Designing a nanobody against the lectin domain of SD1-29

How does a protein grip a surface where aromatic rings and greasy side chains lie among charges and exposed backbone? It has to cover the nonpolar parts closely while offering partners to the polar groups that lose their water. That is the problem posed by this site on the bulb-type lectin domain of SD1-29, a G-type lectin S-receptor-like serine/threonine-protein kinase from Arabidopsis thaliana.

The target sequence is: AINTSSPLSIRQTLSSPGGFYELGFFSPNNTQNQYVGIWFKKIVPRVVVWVANRDTPVTSSAANLTISSNGSLILLDGKQDVIWSTGKAFTSNKCHAELLDTGNFVVIDDVSGNKLWQSF

The starting nanobody is: QVQLQESGGGLVQAGGSLRLSCAASGSISSINAFGWYRQAPGKEREFVAAITSDDNTAYRDSVKGRFTISRDNAKNTVYLQMNSLKPEDTAVYYCAAFHDDDKKNAPYWGQGTQVTVSS

Predicted complex (target, then binder):
């Protein structure tokens, strides 16, 4: 899971519990542009079914996806500029992001268990 | 902008076969993959099978060897051939279409078709 202390870096991936989906960074077609996306883990070649930063690629190898101190899911580049975010801050940063077996990427409040945001 | 219409469900005895169909219409040029999911009463929706535009397939382990996903590009239709059916296959089966360019990022879902396998 992704949380304030456990960001996802360029070399890491997050798998759904059943192993059908994977979330991570990818670069289309011999470019240096990096995107965070979700794809079918067991299908080759990769088929991407969701992209976070579709309009704004990351060009740094030090990018990461994290829960910010003010309570949002954000994609940071190597200069710590926010490239993409879920937008409006959550009520708390005591939350985590996880990938479900439906392919839905969700942010869950750690205390209540309520879904704060979803990719669907 | 994409409509999915499932058909082919029904009641079948254990060991029997059914073929589900999913006809896709609308703005289908951006669709990279289709999938079949199922949901039994009181359970979460679960992955069954997927097929990509390049005909690569993936299956849930419990159906591998019994179910075959396929598609007919001319008819924009995806099929699920279900053989050697078991009572635990009883569920509503949903077709899903996955795209890479939707602002909402949600897949398109069909209305579902009921499959009931009697013992």
């Amino acid at each position: 899971a992704i949380n304030t202390s456990s960001p996802l870096s360029i070399r890491q991936t997050l798998s759904s519990p059943g192993g059908f989906y994977e979330l991570g960074f990818f670069s289309p077609n011999n470019t240096q542009n990096q995107y965070v996306g979700i794809w079918f883990k067991k299908i080759v070649p990769r088929v991407v079914v969701w992209v976070a930063n579709r309009d704004t690629p990351v060009t740094s190898s030090a990018a990461n996806l994290t829960i910010s101190s003010n309570g949002s899911l954000i994609l940071l580049d190597g200069k710590q500029d926010v490239i993409w975010s879920t937008g409006k801050a959550f009520t708390s940063n005591k939350c985590h992001a996880e990938l479900l077996d439906t392919g839905n990427f969700v942010v869950i409040d750690d205390v209540s268990g309520n879904k704060l945001w979803q990719s669907f | 902008q994409v409509q999915l219409q499932e058909s082919g469900g029904g009641l079948v005895q254990a060991g029997g076969s059914l073929r589900l169909s999913c006809a896709a219409s609308g703005s289908i040029s951006s669709i990279n993959a289709f999938g079949w999911y199922r949901q039994a009463p009181g359970k979460e929706r679960e992955f069954v099978a997927a097929i990509t535009s390049d005909d690569n397939t993936a299956y849930r382990d419990s159906v591998k060897g019994r179910f075959t996903i396929s598609r007919d590009n001319a008819k924009n239709t995806v099929y699920l051939q279900m053989n050697s059916l078991k009572p635990e296959d009883t569920a509503v089966y949903y077709c899903a279409a996955f795209h890479d360019d939707d602002k909402k990022n949600a897949p398109y879902w069909g209305q579902g078709t009921q499959v009931t396998v009697s013992s």

All structures and outcomes here come from computation, so they are plausible predictions that no experiment has checked. Residues are numbered sequentially along each chain, not by an antibody scheme. Each round edits the best design so far, called the reference, and is compared with it.

1. What happens when CDR2 receives Thr52Asn/Asp54Tyr/Ala58Asp? The set is predicted to strengthen binding and becomes the reference. The starting nanobody cannot be placed reliably, but now its Asn52 rests on target Ile43 and Val47 and hydrogen-bonds to the backbone of Pro45. Binder Tyr54 covers that proline, while Asp58 lies against target Lys42 and Ile43. Mixing polar and nonpolar groups probably suits this target loop, though no single edit can take the credit.

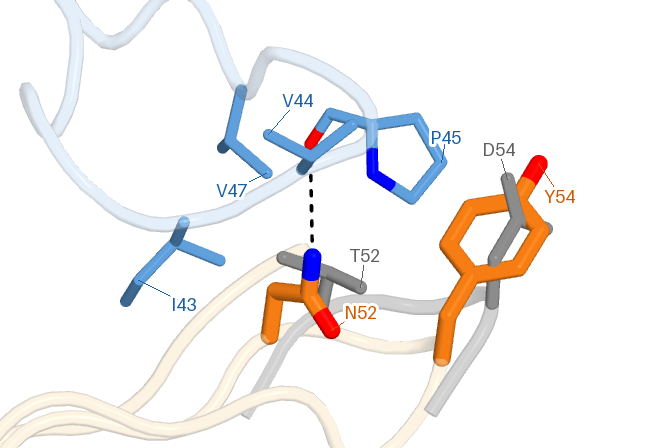
Thr52Asn/Asp54Tyr beside target Ile43, Val44, Pro45 and Val47, with old side chains gray, new ones orange and target residues blue. Here and below, any dashes link polar atoms that lie close in one sampled model; only those that persist from model to model count as bonds in the text.

2. What about Asn52Val/Asn56Met/Asp102Trp, making CDR2 and CDR3 greasier? Predicted binding is far weaker, and the reference stays. Binder Asn52 and Asn56 ordinarily hydrogen-bond to the target backbone at Pro45 and Val44, and Asp102 forms a salt bridge with target Arg54. With these polar side chains replaced, no dependable pose emerges, and the blame cannot be divided.

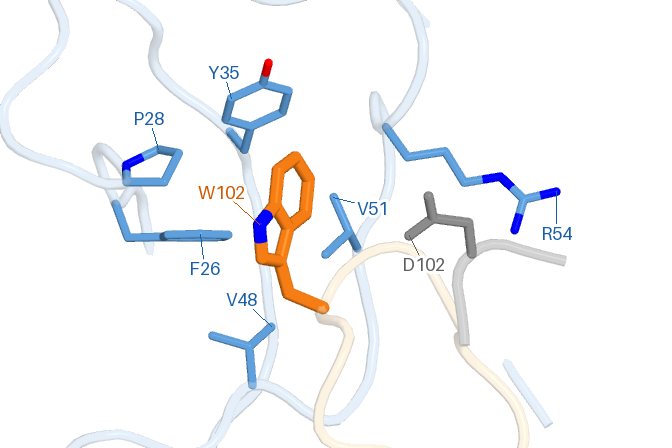
Asp102Trp near target Tyr35, Val48, Val51 and Arg54, with the earlier binder superimposed on the new pose.

3. Does shortening a CDR2 side chain through Asn56Ser matter? Predicted binding is about the same, so the edit is left behind. Serine only grazes target Lys42 to Val44, giving up asparagine's bond to the Val44 backbone, and binder Asn52 loses its bond to target Pro45. A new salt bridge from binder Glu44 to target Lys115 may help compensate.

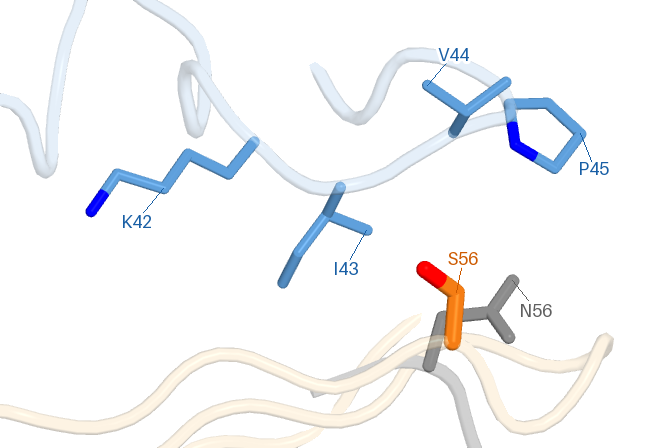
Asn56Ser beside target Lys42, Ile43, Val44 and Pro45.

4. What does a longer side chain in CDR3, Ala106Met, do? It is predicted to weaken binding slightly and is dropped. Methionine meets target Phe120 just as alanine does, while contact with target Trp50 passes from binder Asn105 to Lys104. The flexible chain finds no additional partner, which may leave the cost of ordering it unpaid.

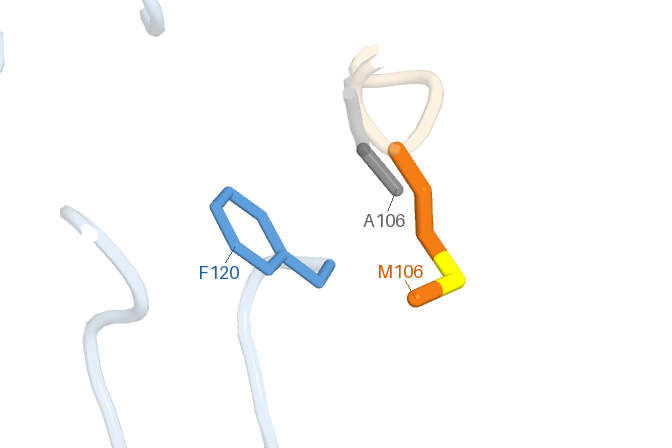
Ala106Met beside target Phe120.

5. And a broad ring there, Ala106Trp? Binding is predicted to stay level, and alanine remains. Tryptophan reaches beyond target Phe120 to Ile38, Trp50, Gly103, Asn104 and Ser119, while binder Asn32 loses its hold on target Val47. There is apparently room here, but filling it need not bring a benefit.

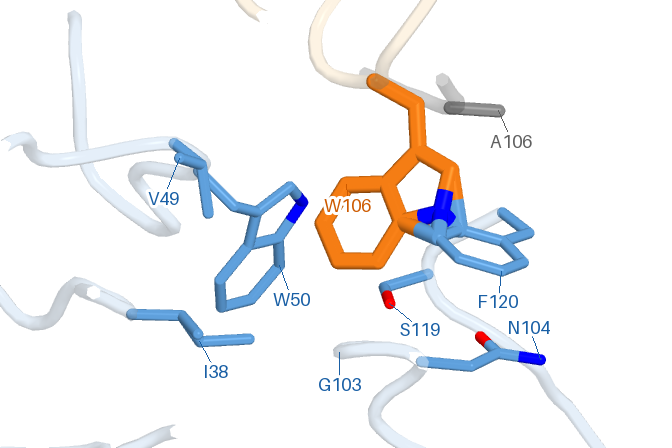
Ala106Trp among target Ile38, Trp50, Gly103, Asn104, Ser119 and Phe120.

6. What follows from trading charge for hydrocarbon in CDR3 with Asp100Ile? This is predicted to strengthen binding and is carried forward. Aspartate only brushes target Arg54, and isoleucine only brushes Val48 and Arg54, though binder Phe47 in the framework gains contact with target Tyr21. Such light contacts explain little; perhaps an uncharged residue is easier to strip of water beside the target's valines.

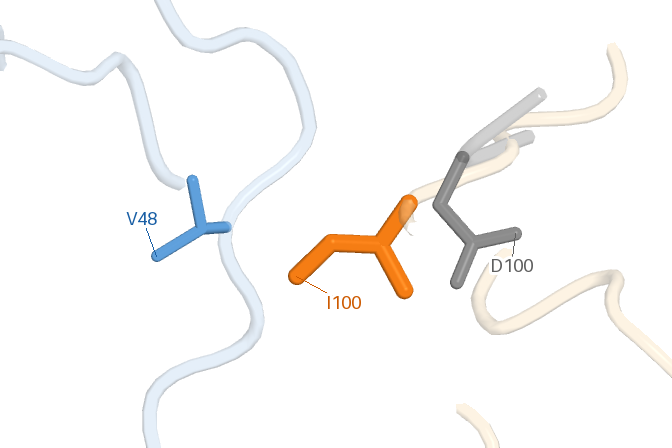
Asp100Ile beside target Val48.

7. How does isoleucine fare in CDR2, as Thr57Ile? Modelled binding weakens, so threonine stays. Either residue merely skims target Ile43. Elsewhere, despite some gains, binder Tyr37 loses its hydrogen bond to the target Thr102 backbone, and binder Phe47 leaves target Tyr21. The local contacts do not explain the result.

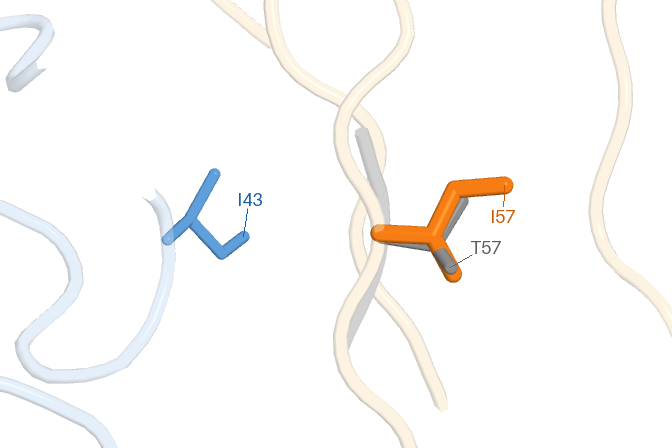
Thr57Ile beside target Ile43.

8. What if Asp102Gln removes another CDR3 charge? Predicted binding hardly changes, and the reference holds. Here aspartate makes a backbone hydrogen bond with target Arg54, which glutamine scarcely reaches. Binder Tyr37, Phe47 and Asp58 also lose interactions, but binder Lys104 gains packing and a hydrogen bond at target Phe120, possibly balancing the account.

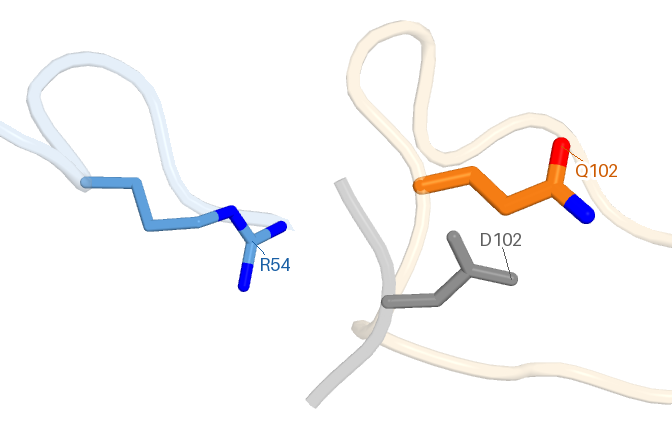
Asp102Gln beside target Arg54.

9. How do CDR1 and CDR2 respond to Asn32Tyr/Asn52Ser/Asn56Ser? Computed binding is essentially unchanged, and none is kept. Binder Tyr32 and Ser52 sit loosely by target Val47, without the asparagines' bonds to the Val48 and Pro45 backbone. Binder Ser56 keeps the bond to target Val44 and adds contact with Ile43, while binder Asp102 pairs with target Arg54. The lost bonds therefore seem replaceable.

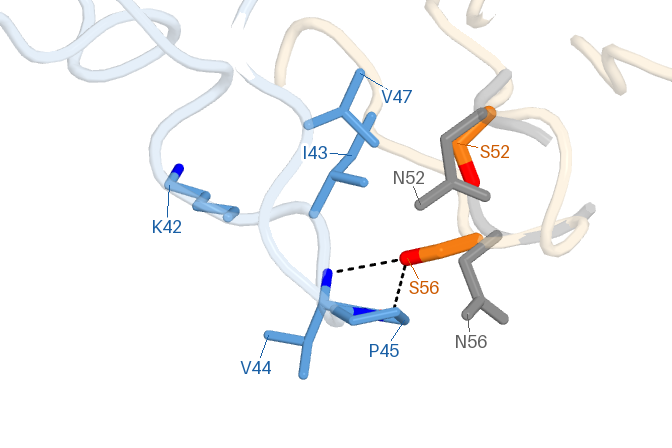
Asn52Ser/Asn56Ser beside target Ile43, Val44, Pro45 and Val47.

10. What comes of enlarging a CDR3 residue with Ile100Trp? It is predicted to weaken binding, and isoleucine stays. Tryptophan turns a light touch on target Arg54 into a backbone hydrogen bond, but binder Asn32 and Asn105 lose their bonds to the target backbone at Val48 and Val51. The bulky indole may nudge its neighbours out of position.

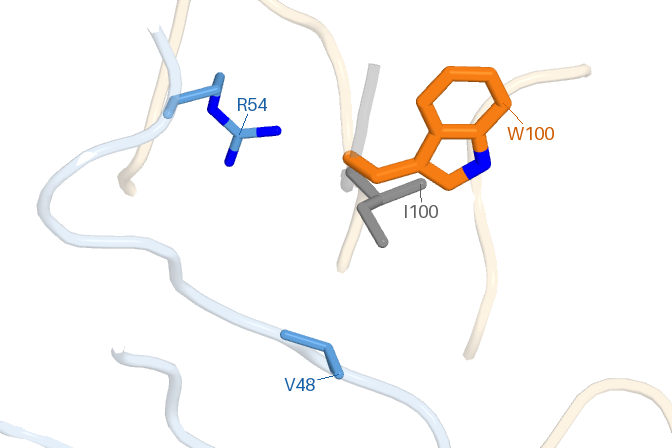
Ile100Trp beside target Val48 and Arg54.

11. Suppose Phe98Val/Ile100Phe/Pro107Thr redistributes bulk along CDR3? Predicted binding is about level, leaving the reference in place. Binder Val98 retains contact with target Phe40 and Val49, and Phe100 settles against target Val48, Val51 and Arg54. However, Thr107 draws away from target Phe120, and binder Asn32 loses its contacts. Gains and losses plausibly cancel.

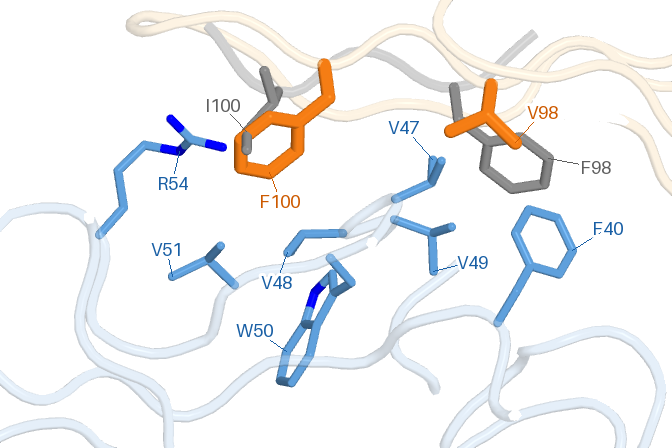
Phe98Val/Ile100Phe among target Phe40, Val48, Val49, Val51 and Arg54.

12. What does an aromatic ring in CDR2, Ala50Phe, bring? It is predicted to weaken binding greatly and is discarded. Alanine's methyl group lies against target Phe40, whereas the edited nanobody has no trustworthy placement. Most likely the surfaces already meet so closely here that a ring cannot fit between them.

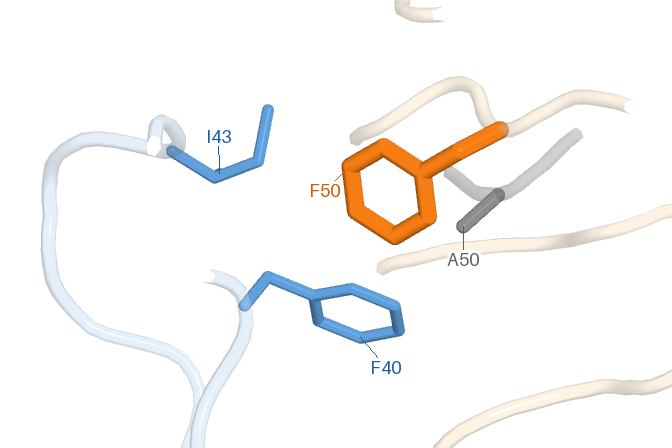
Ala50Phe beside target Phe40 and Ile43.

13. What if Asp102Gly removes a CDR3 side chain altogether? Expected binding weakens slightly, so aspartate remains. The backbone bond with target Arg54 goes, as does the salt bridge from binder Asp58 to target Lys42. Glutamine loses these too without penalty, so the difference may lie in glycine's flexibility or in the absence of binder Lys104's compensating contacts.

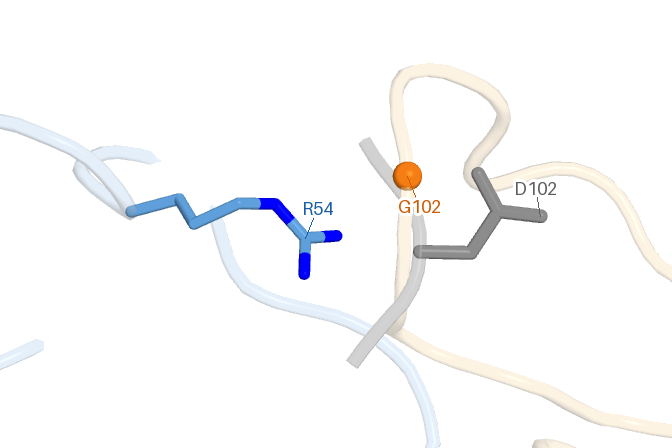
Asp102Gly beside target Arg54.

14. How does a long, charged residue in CDR3, Pro107Arg, fare? It is predicted to strengthen binding greatly and joins the reference. Arginine preserves proline's contact with target Phe120 and adds a hydrogen bond to the target Thr102 backbone. Binder Phe98 gains target Tyr21 and Phe120, while binder Ala106 and Trp109 release Phe120. Arginine probably suits this spot because its hydrocarbon stem can lie along a ring while its tip reaches a carbonyl; removing proline may also let the loop resettle.

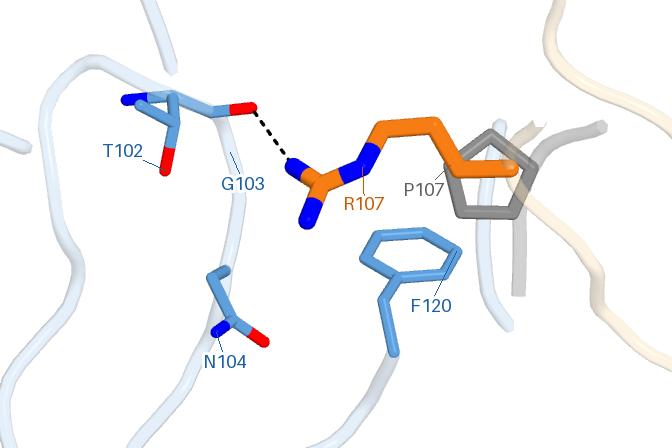
Pro107Arg beside target Thr102, Gly103, Asn104 and Phe120.

15. What happens when CDR2 grows through Ala50Leu/Asn52Trp/Asp58Glu? Predicted binding falls sharply, and the set is rejected. The reference residues fit against target Phe40 and the loop from Lys42 to Val47, with binder Asp58 pairing with target Lys42; their replacements yield no reliable arrangement. Crowding at binder position 50 would echo round 12, but the other edits may contribute.

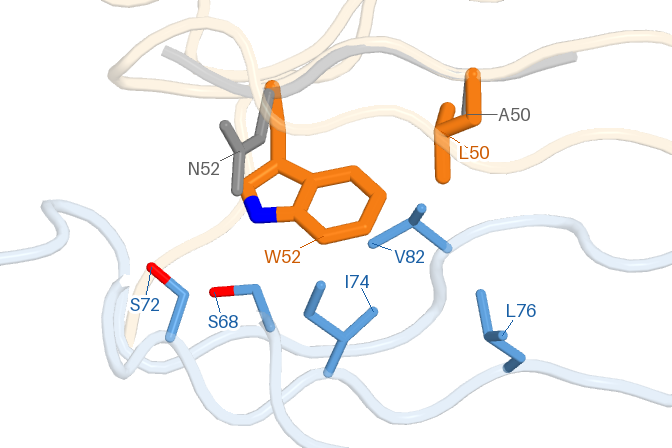
Ala50Leu/Asn52Trp near target Ser68, Ile74, Leu76 and Val82, with the earlier binder superimposed on the new pose.

16. What does Asn56Met in CDR2 do alone? It leaves modelled binding much as it is and is not adopted. Methionine exchanges the hydrogen bond to target Val44 for nonpolar contact with the same residue. This tolerance suggests that the other edits drive the loss in round 2, although the reference has since changed.

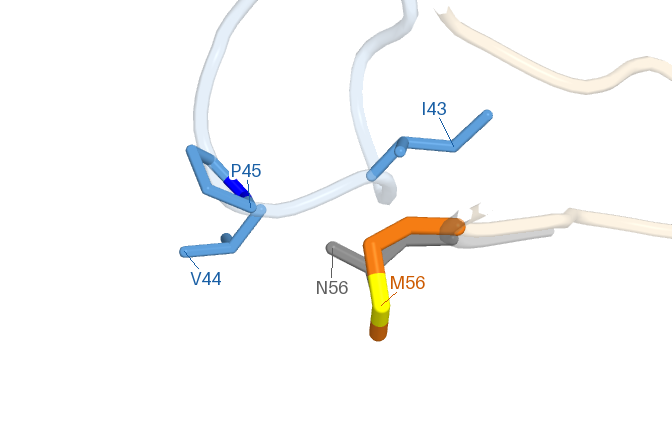
Asn56Met beside target Ile43, Val44 and Pro45.

17. What is the effect of stiffening CDR3 with Asn105Pro? Binding is predicted to weaken, and asparagine stays. Proline still leans on target Trp50 but cannot donate asparagine's hydrogen bond to the Val51 backbone. Binder Ile100, which by now rests on target Trp50 and Val51, shifts to Val49. Both the missing bond and the altered loop shape may matter.

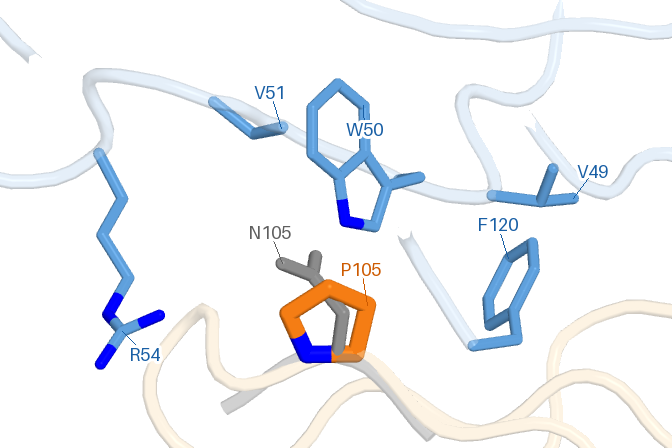
Asn105Pro among target Val49, Trp50, Val51, Arg54 and Phe120.

18. How about Ala50Gln/Asn105Val/Ala106Tyr, spanning CDR2 and CDR3? The combination is predicted to weaken binding severely, and the reference stands. The edits replace the methyl against target Phe40, the amide bonded to target Val51 and an alanine at the fringe of target Phe120, leaving the pose uncertain. Since binder position 106 accepts tryptophan in round 5, the other edits are likelier causes.

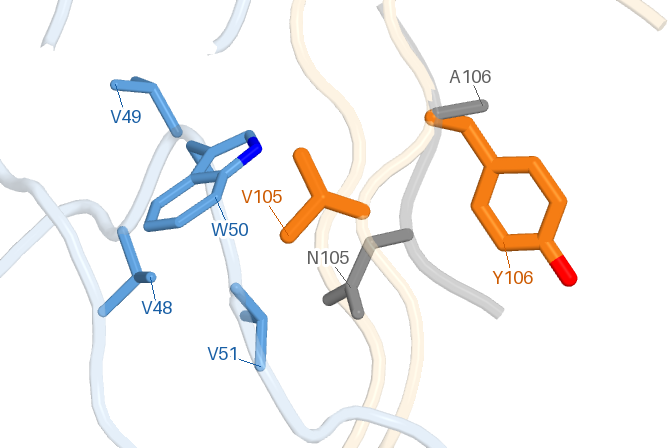
Asn105Val/Ala106Tyr near target Val48, Val49, Trp50 and Val51, with the earlier binder superimposed on the new pose.

The best design overall comes from round 14. It carries Thr52Asn/Asp54Tyr/Ala58Asp/Asp100Ile/Pro107Arg, has a confidently modelled interface and is predicted to bind far more strongly than the start.

Its sequence is: QVQLQESGGGLVQAGGSLRLSCAASGSISSINAFGWYRQAPGKEREFVAAINSYDNTDYRDSVKGRFTISRDNAKNTVYLQMNSLKPEDTAVYYCAAFHIDDKKNARYWGQGTQVTVSS

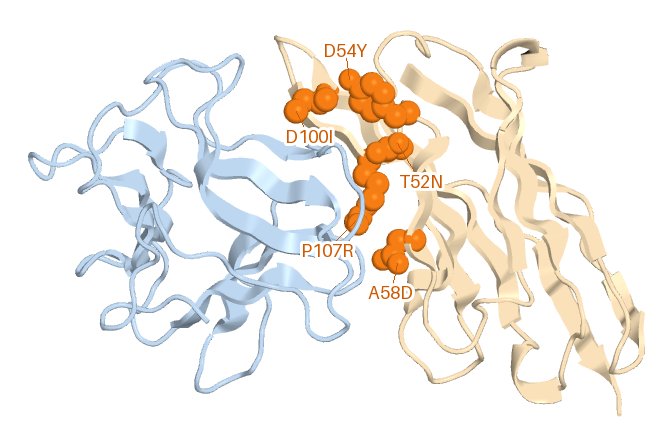
The whole final complex, with the target pale blue, the binder pale orange and side chains that differ from the start as orange spheres.

So what does this target want from a binder? The predictions favor nonpolar cover combined with hydrogen bonds to its backbone. In CDR3, that means arginine at 107 for target Thr102 and Phe120, a moderately sized hydrophobic residue at 100, and a donor such as asparagine at 105 for target Val51. Binder Phe98 and the framework's Tyr37 and Phe47 meet the target's aromatic rings, while Asn32 in CDR1 bonds to the target Val48 backbone.

In CDR2, the predictions favor a small alanine at 50 against target Phe40, with Asn52, Tyr54 and Asp58 as a group along the target loop from Lys42 to Val47. Binder positions 56, 102 and 106 are more forgiving, though no replacement tried improves predicted binding. The changes to avoid are added bulk at binder position 50 above all, then isoleucine at 57, tryptophan at 100 and proline at 105.